# Reshaping a helical minibinder, substitution by substitution

The starting design was an 89-residue minibinder that rested two helices against its target, SH3 domain-binding glutamic acid-rich-like protein 1 from the fish group Percomorphaceae. All structures and binding effects here were computed, so experiments might tell a different story.

Target sequence: MVIKVYIASSSGSTSIKKQQQDVMGFLAANKIEFEECDIAANEANRKWMRENVPEESRPATGNPLPPQIFNESKYCGEAEALAKKEQQ

Starting design: SREEEQLFILLEIMFEYSAEKAERLFRAGNVEEAKAAIRNMVNLQEQLPEPEIRRRKLEEIIRLARIVGDEAGLEKFRRLYREVVAEEQ

Predicted structure:
């Protein structure tokens, strides 16, 4: 049972960088172990994330953006869920 | 186990967020996006181990599906609900 967080280590987006920090902060504060899956330098991780976010959870245009959260291969959701909880 | 408790905490938080998101999207007129948020609630509840907990989550899913008018979803979610009830027995 492994929580995987797909992230972009070299994202130019300030919003994505902050969401990644907030998600990791939330997981650390709750002592939830997770594996980082970098999509910036690893094409296989990028392809897998894009193929495994459910169709109904994908943006109308383009590809799903990091960070994305999985329980092994089962989709849990986008980072905003945890980022907003961290702000509370 | 500790891993199971941590997963439960994560799943509960994400389920609650998806429910709130579905309501916000529906109020904003974004019905198809609200349905997508409800589908994510389904993905989350099926990862929970206890049938009693899954049943309560499906009750919330069905309540929201009625509000947003997801008739195809309701047919599926009511079937899932009956399956969980049978599992409890």

Helix 1 ran from the target's M1 to its helix at E80–L82. Along the way, binder Q6 hydrogen-bonded to the backbone of target K31, binder L10 and M14 covered a largely nonpolar patch including target I3, I69, C76 and L82, and binder Y17 hydrogen-bonded to target E80. Helix 2 lay against the target's E56 and its strand at K74–C76.

## Step 1: E3R/M14R/Y17R

With E3R/M14R/Y17R, the design was expected to be a far weaker binder than the start. In helix 1, E3 had grazed target M1, M14 had covered target I69, C76, G77 and A81, and Y17 had rested on target E80 and A81. The variant could not be placed reliably. Forcing a charged arginine onto the nonpolar patch may have hurt, but that substitution was not tested alone.

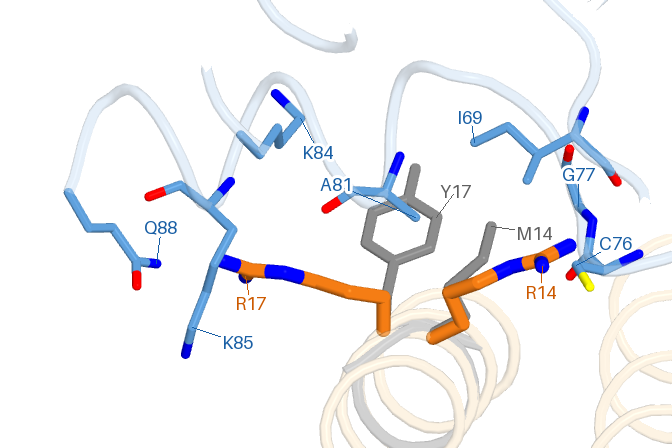
M14R and Y17R, laid onto the earlier pose near target I69, C76, A81 and K84, with old side chains gray, new ones orange and target residues blue. Only one of the repeated predictions is pictured each time, with dashes for its possible hydrogen bonds; the description keeps to bonds found in a majority of the models.

## Step 2: I13P

I13P, in helix 1, was expected to give a stronger binder, and it became the running best. Isoleucine had touched target F26 and K85, whereas proline sat against L82 and K85. Binder E3, I9 and L11 settled onto target M1, N30 and C76, respectively, although binder N40 lost its hydrogen bond to the target's C76 backbone. Proline usually disturbs a helix, but here its compact ring, or a slight bend, may have improved the fit.

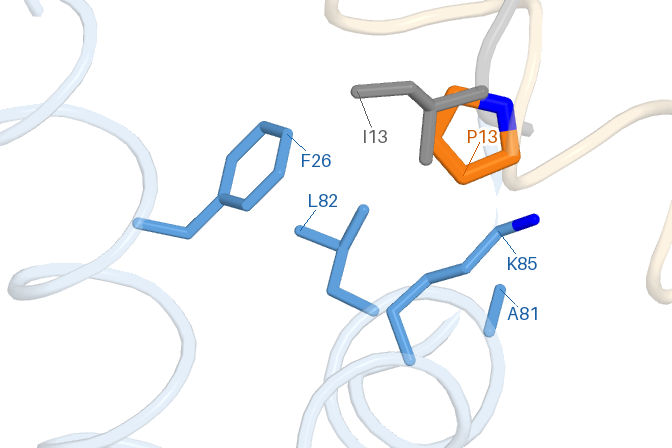
I13P beside target F26, A81, L82 and K85.

## Step 3: E20D/K21Q/Q47E

Expected binding was about the same after E20D/K21Q/Q47E, so the running best stood. Binder positions 20 and 21 gave up only glancing contacts with target K84 and E78. In helix 2, E47 still leaned on target K74 but lacked glutamine's hydrogen bonds to target N71 and the Y75 backbone. Glutamate has no amide to donate such bonds, and they were apparently dispensable or offset elsewhere.

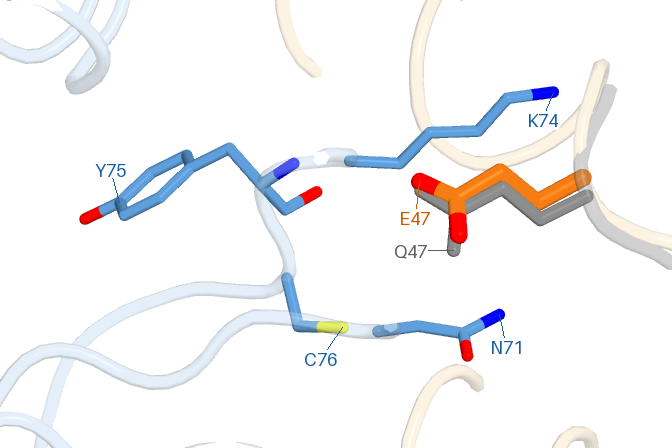
Q47E near target N71, K74, Y75 and C76.

## Step 4: Y17H

Y17H alone was expected to make the binder neither stronger nor weaker, and it was not kept. Histidine lay on target E80 and A81 as tyrosine had, without the hydrogen bond to E80. This suggested that a flat ring against the target's helix mattered more than the bond.

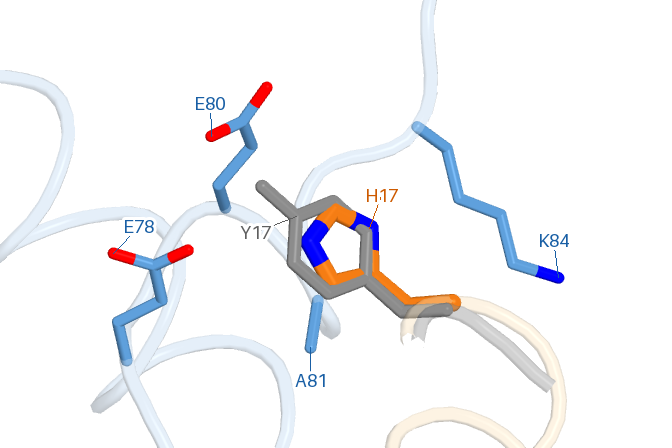
Y17H with target E78, E80, A81 and K84.

## Step 5: Q6K/L7N/Y17R

A much weaker binder was expected from Q6K/L7N/Y17R. Binder K6 shifted to target M1, abandoning glutamine's backbone hydrogen bond to target K31 and its contact with I32. The polar N7 only brushed target M1, where leucine had covered M1 and N71. Binder R17 stretched along target A81–K84, and binder P13 came away from target L82 and K85. Helix 1 seemed to have slipped, though no single substitution could be blamed.

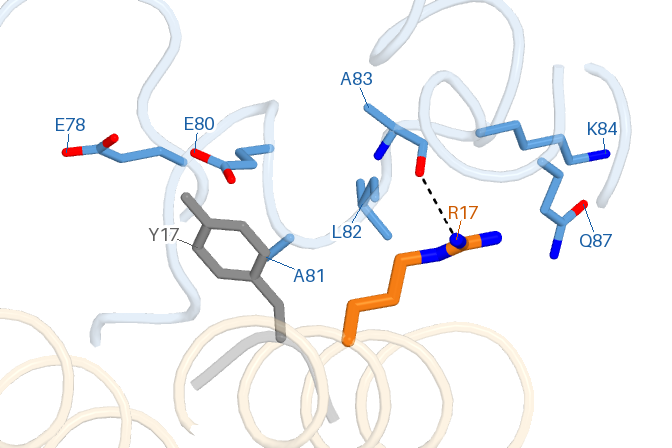
Y17R alongside target E78 and E80–K84.

## Step 6: P13L/R24W/Q47L

P13L/R24W/Q47L was expected to be a far weaker binder than the running best. It replaced the proline that met target L82 and K85, an arginine close to the like charge of target K84, and the glutamine bonded to target N71 and Y75. No dependable structure of the complex emerged, so the new contacts were unknown. One possibility was that the larger leucine undid the fit proline had allowed.

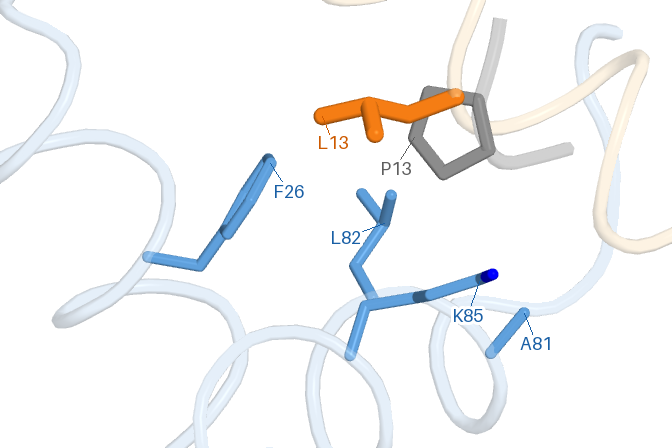
P13L near target F26, A81, L82 and K85.

## Step 7: L7F/L10F/Y17N

For L7F/L10F/Y17N, the expectation was a much weaker binder. Binder F7 kept target M1 but lost N71. Binder F10 spread across target I3, L27, I32, I69 and C76 while leaving L82, and N17 traded the bond to target E80 for one to the A81 backbone. Meanwhile, binder L11 and P13 lost target C76 and L82. The bulky rings may have won their contacts by displacing their neighbours.

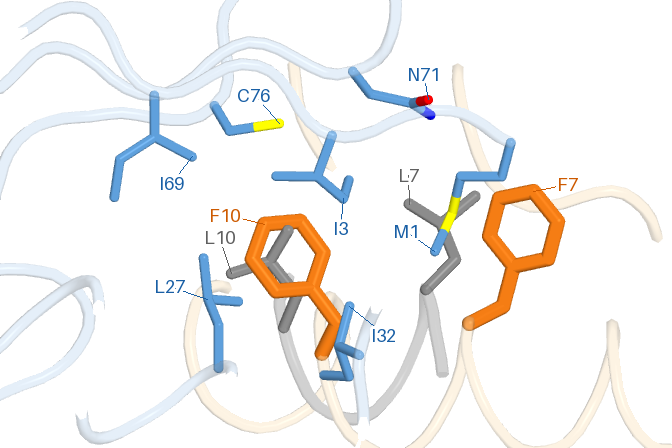
L7F and L10F among target M1, I3, L27, I32, I69, N71 and C76.

## Step 8: M14E/A36N/L44F

M14E/A36N/L44F left expected binding essentially unchanged and was not carried forward. Binder E14 lost target I69 but retained methionine's other contacts and hydrogen-bonded to the target's E78 backbone. In helix 2, N36 stayed on target E56, and F44 extended from target C76 to Y75 and G77. The new bond or the broader ring may have offset the cost of placing a charge on this patch.

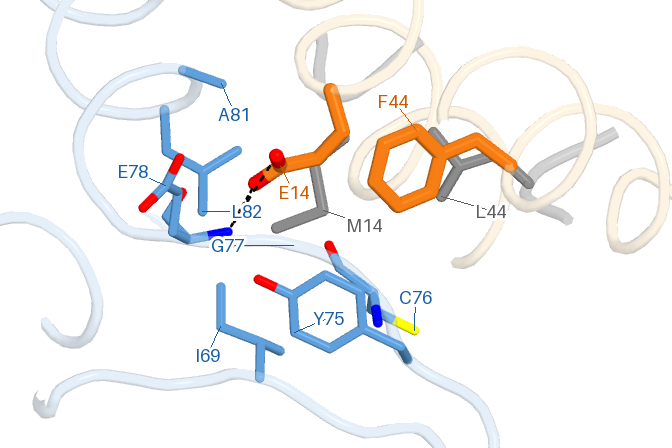
M14E and L44F near target I69, Y75–E78, A81 and L82.

## Step 9: E46D

With E46D, the binder was expected to be about as strong as before, and the running best was unchanged. Neither acid at this helix 2 position made lasting contact with the target, so shortening the side chain while keeping its charge probably mattered little.

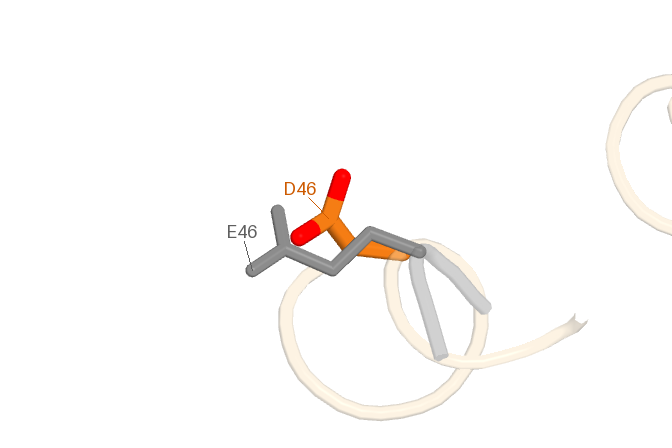
E46D, with no target residue close enough to be drawn.

## Step 10: P13W

P13W by itself was expected to produce a far weaker binder. Tryptophan touched target F26 and K85 but lost proline's contact with L82. Binder L11 also left target C76, and binder M14 left target A81 and L82. The large indole probably propped helix 1 away from the surface, suggesting that position 13 had little room.

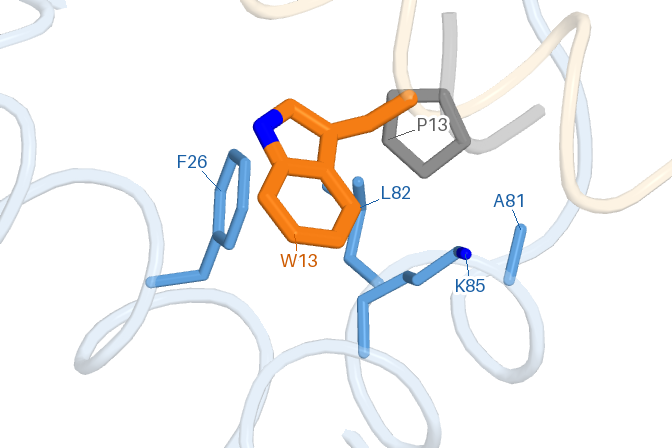
P13W beside target F26, A81, L82 and K85.

## Step 11: N40T

A stronger binder was expected from N40T, which joined I13P in the running best. Both asparagine and threonine at this helix 2 position only skimmed target S57, Y75 and C76, so the local contacts did not explain the gain. Farther away, binder P13 exchanged target K85 for F26 and binder Y17 reached target E78, while binder E16 lost a salt bridge to target K85.

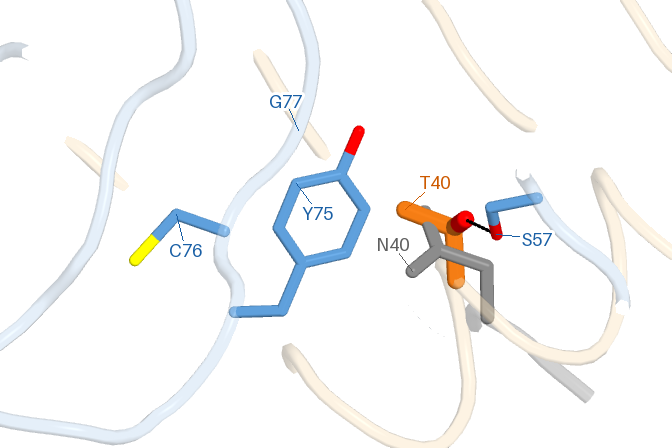
N40T near target S57, Y75, C76 and G77.

## Step 12: Y17H/S18A/I53Q

Y17H/S18A/I53Q was expected to be a weaker binder. Binder H17 kept the packing on target E78, E80 and A81 and the hydrogen bond to E78, but not the one to E80. Binder E3 lost its bond to the target's M1 backbone. Binder positions 18 and 53, the latter in helix 3, made no persistent target contact before or after. Since Y17H had been neutral earlier, the cause may have been the changed background or effects within the binder's own fold.

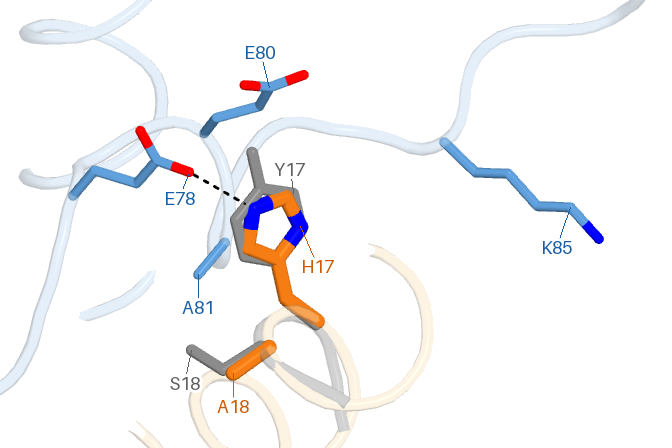
Y17H and S18A with target E78, E80, A81 and K85.

## Step 13: M14F/N30D/T40H

With M14F/N30D/T40H, the design was expected to be a stronger binder, and all three substitutions entered the running best. Binder F14 retained methionine's contacts with target I69, C76, G77, A81 and L82 and added E78. Where threonine had only skimmed the surface, binder H40 lay against target Y75 and hydrogen-bonded to the C76 backbone. Nearby, binder N43 gained a bond to target E56, while binder position 30, in a loop, remained outside the interface.

An aromatic ring plausibly suited the open surface over target G77, and histidine could reach an exposed strand backbone. Because the substitutions arrived together, their shares of the gain were unknown.

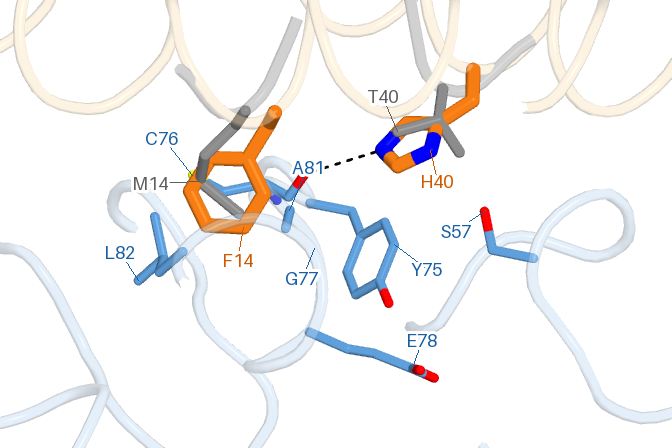
M14F and T40H near target S57, Y75–E78, A81 and L82.

## Step 14: E3I/L10M/L11N

E3I/L10M/L11N gave what was expected to be a weaker binder. Binder I3 still touched target M1 but could not make glutamate's hydrogen bond to its backbone. Binder M10 added target I32 and C76 to leucine's contact with target I3, whereas N11 lost the contact with target C76. The missing bond and a polar residue beside the nonpolar patch may have outweighed methionine's longer reach.

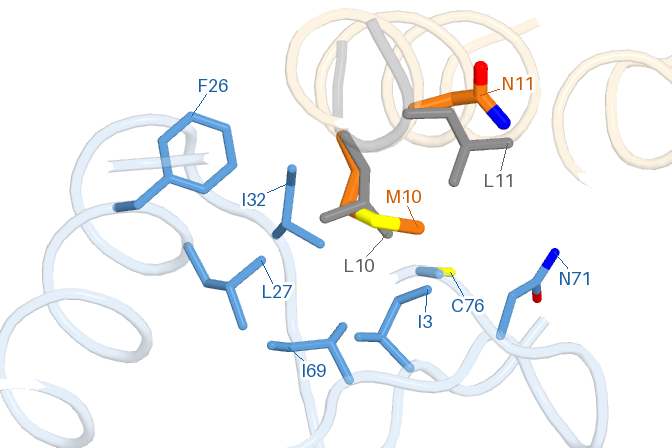
L10M and L11N near target I3, I32, I69 and C76.

## Step 15: Q6D/P13G/Y17H

The expectation for Q6D/P13G/Y17H was a weaker binder. The shorter, acidic D6 stayed on target I32 but lost the hydrogen bond to the K31 backbone. Binder G13 merely grazed target A81, where proline had met F26 and L82, and H17 kept its packing without the bond to target E80. Glycine may have left a gap or loosened the helix, though its effect was not isolated.

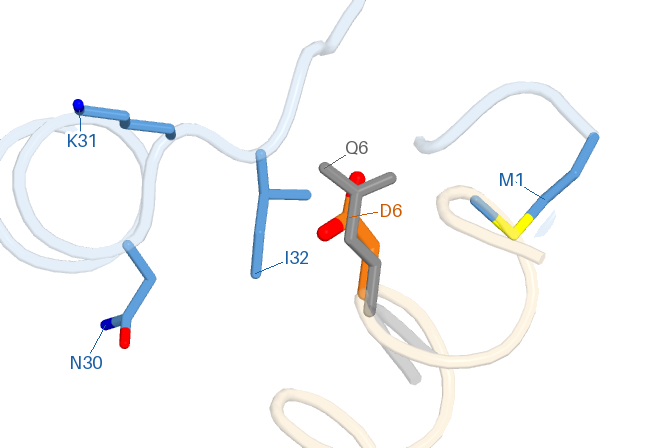
Q6D beside target M1, N30, K31 and I32.

## Step 16: Q6F/F14T/A36V

Q6F/F14T/A36V was expected to yield a far weaker binder. Binder F6 lay on target M1, K31 and I32 without glutamine's hydrogen bond. Binder T14 bonded to the target's C76 backbone but no longer reached I69 or E78, and V36 remained on target E56. Binder P13 and H40 also lost target F26 and Y75. Threonine was perhaps too small for the central patch, and losing the bond at position 6 may have added to the cost.

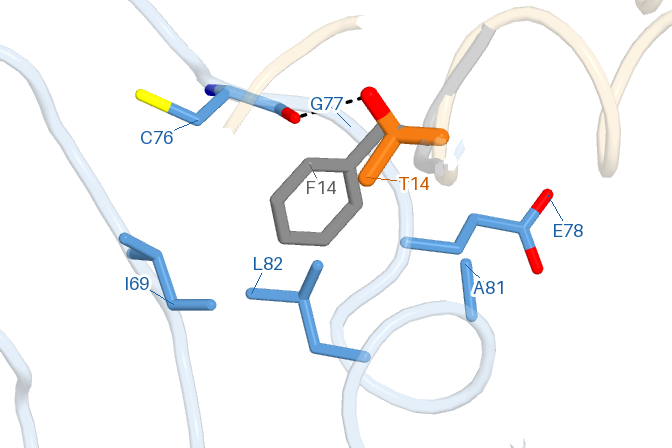
F14T among target I69, C76, G77, E78, A81 and L82.

## The final design: I13P/M14F/N30D/N40H

The best design overall came from step 13, with position 40 having passed through threonine on the way to histidine. It was expected to be a far stronger binder than the start, and its interface was predicted with confidence.

Final design: SREEEQLFILLEPFFEYSAEKAERLFRAGDVEEAKAAIRHMVNLQEQLPEPEIRRRKLEEIIRLARIVGDEAGLEKFRRLYREVVAEEQ

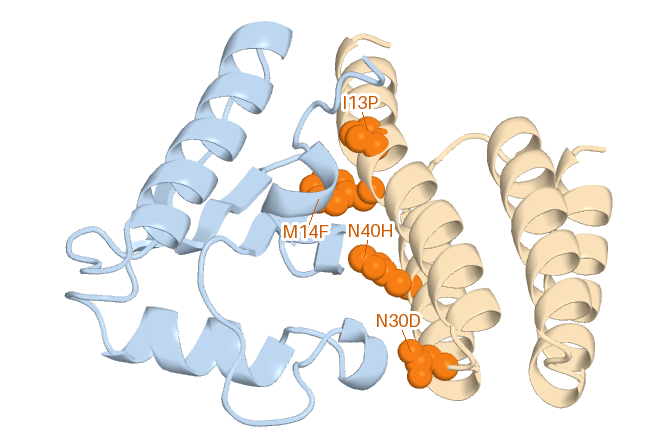
The whole final complex, with the target pale blue, the binder pale orange and the side chains that differ from the start as orange spheres.

## What this target wanted from a binder

The predictions favored a closely seated helix 1, with leucines at binder positions 7, 10 and 11 and a large side chain at 14 covering target I69, C76, G77, A81 and L82. Phenylalanine filled that place in the best design, though glutamate was tolerated in one combination. The clearest evidence concerned binder position 13, where compact proline outperformed both isoleucine and tryptophan beside target F26 and L82.

Around this centre, the favored design reached the target's backbone with polar side chains: binder E3 to target M1, Q6 to target K31, and H40 to target C76. Threonine also improved on asparagine at 40 without such a bond. A ring at binder position 17 suited target E80 and A81, while binder positions 20, 21, 46 and 47 accepted modest polar substitutions.

The predictions argued against bulk at binder position 13. Less certainly, because the substitutions came in groups, they also disfavored glycine at 13, arginine or threonine at 14, arginine or asparagine at 17, replacing Q6, and exchanging the interface leucines of helix 1 for asparagine or phenylalanine. Extra contacts at one position tended not to help when neighbouring residues lost their hold on the target.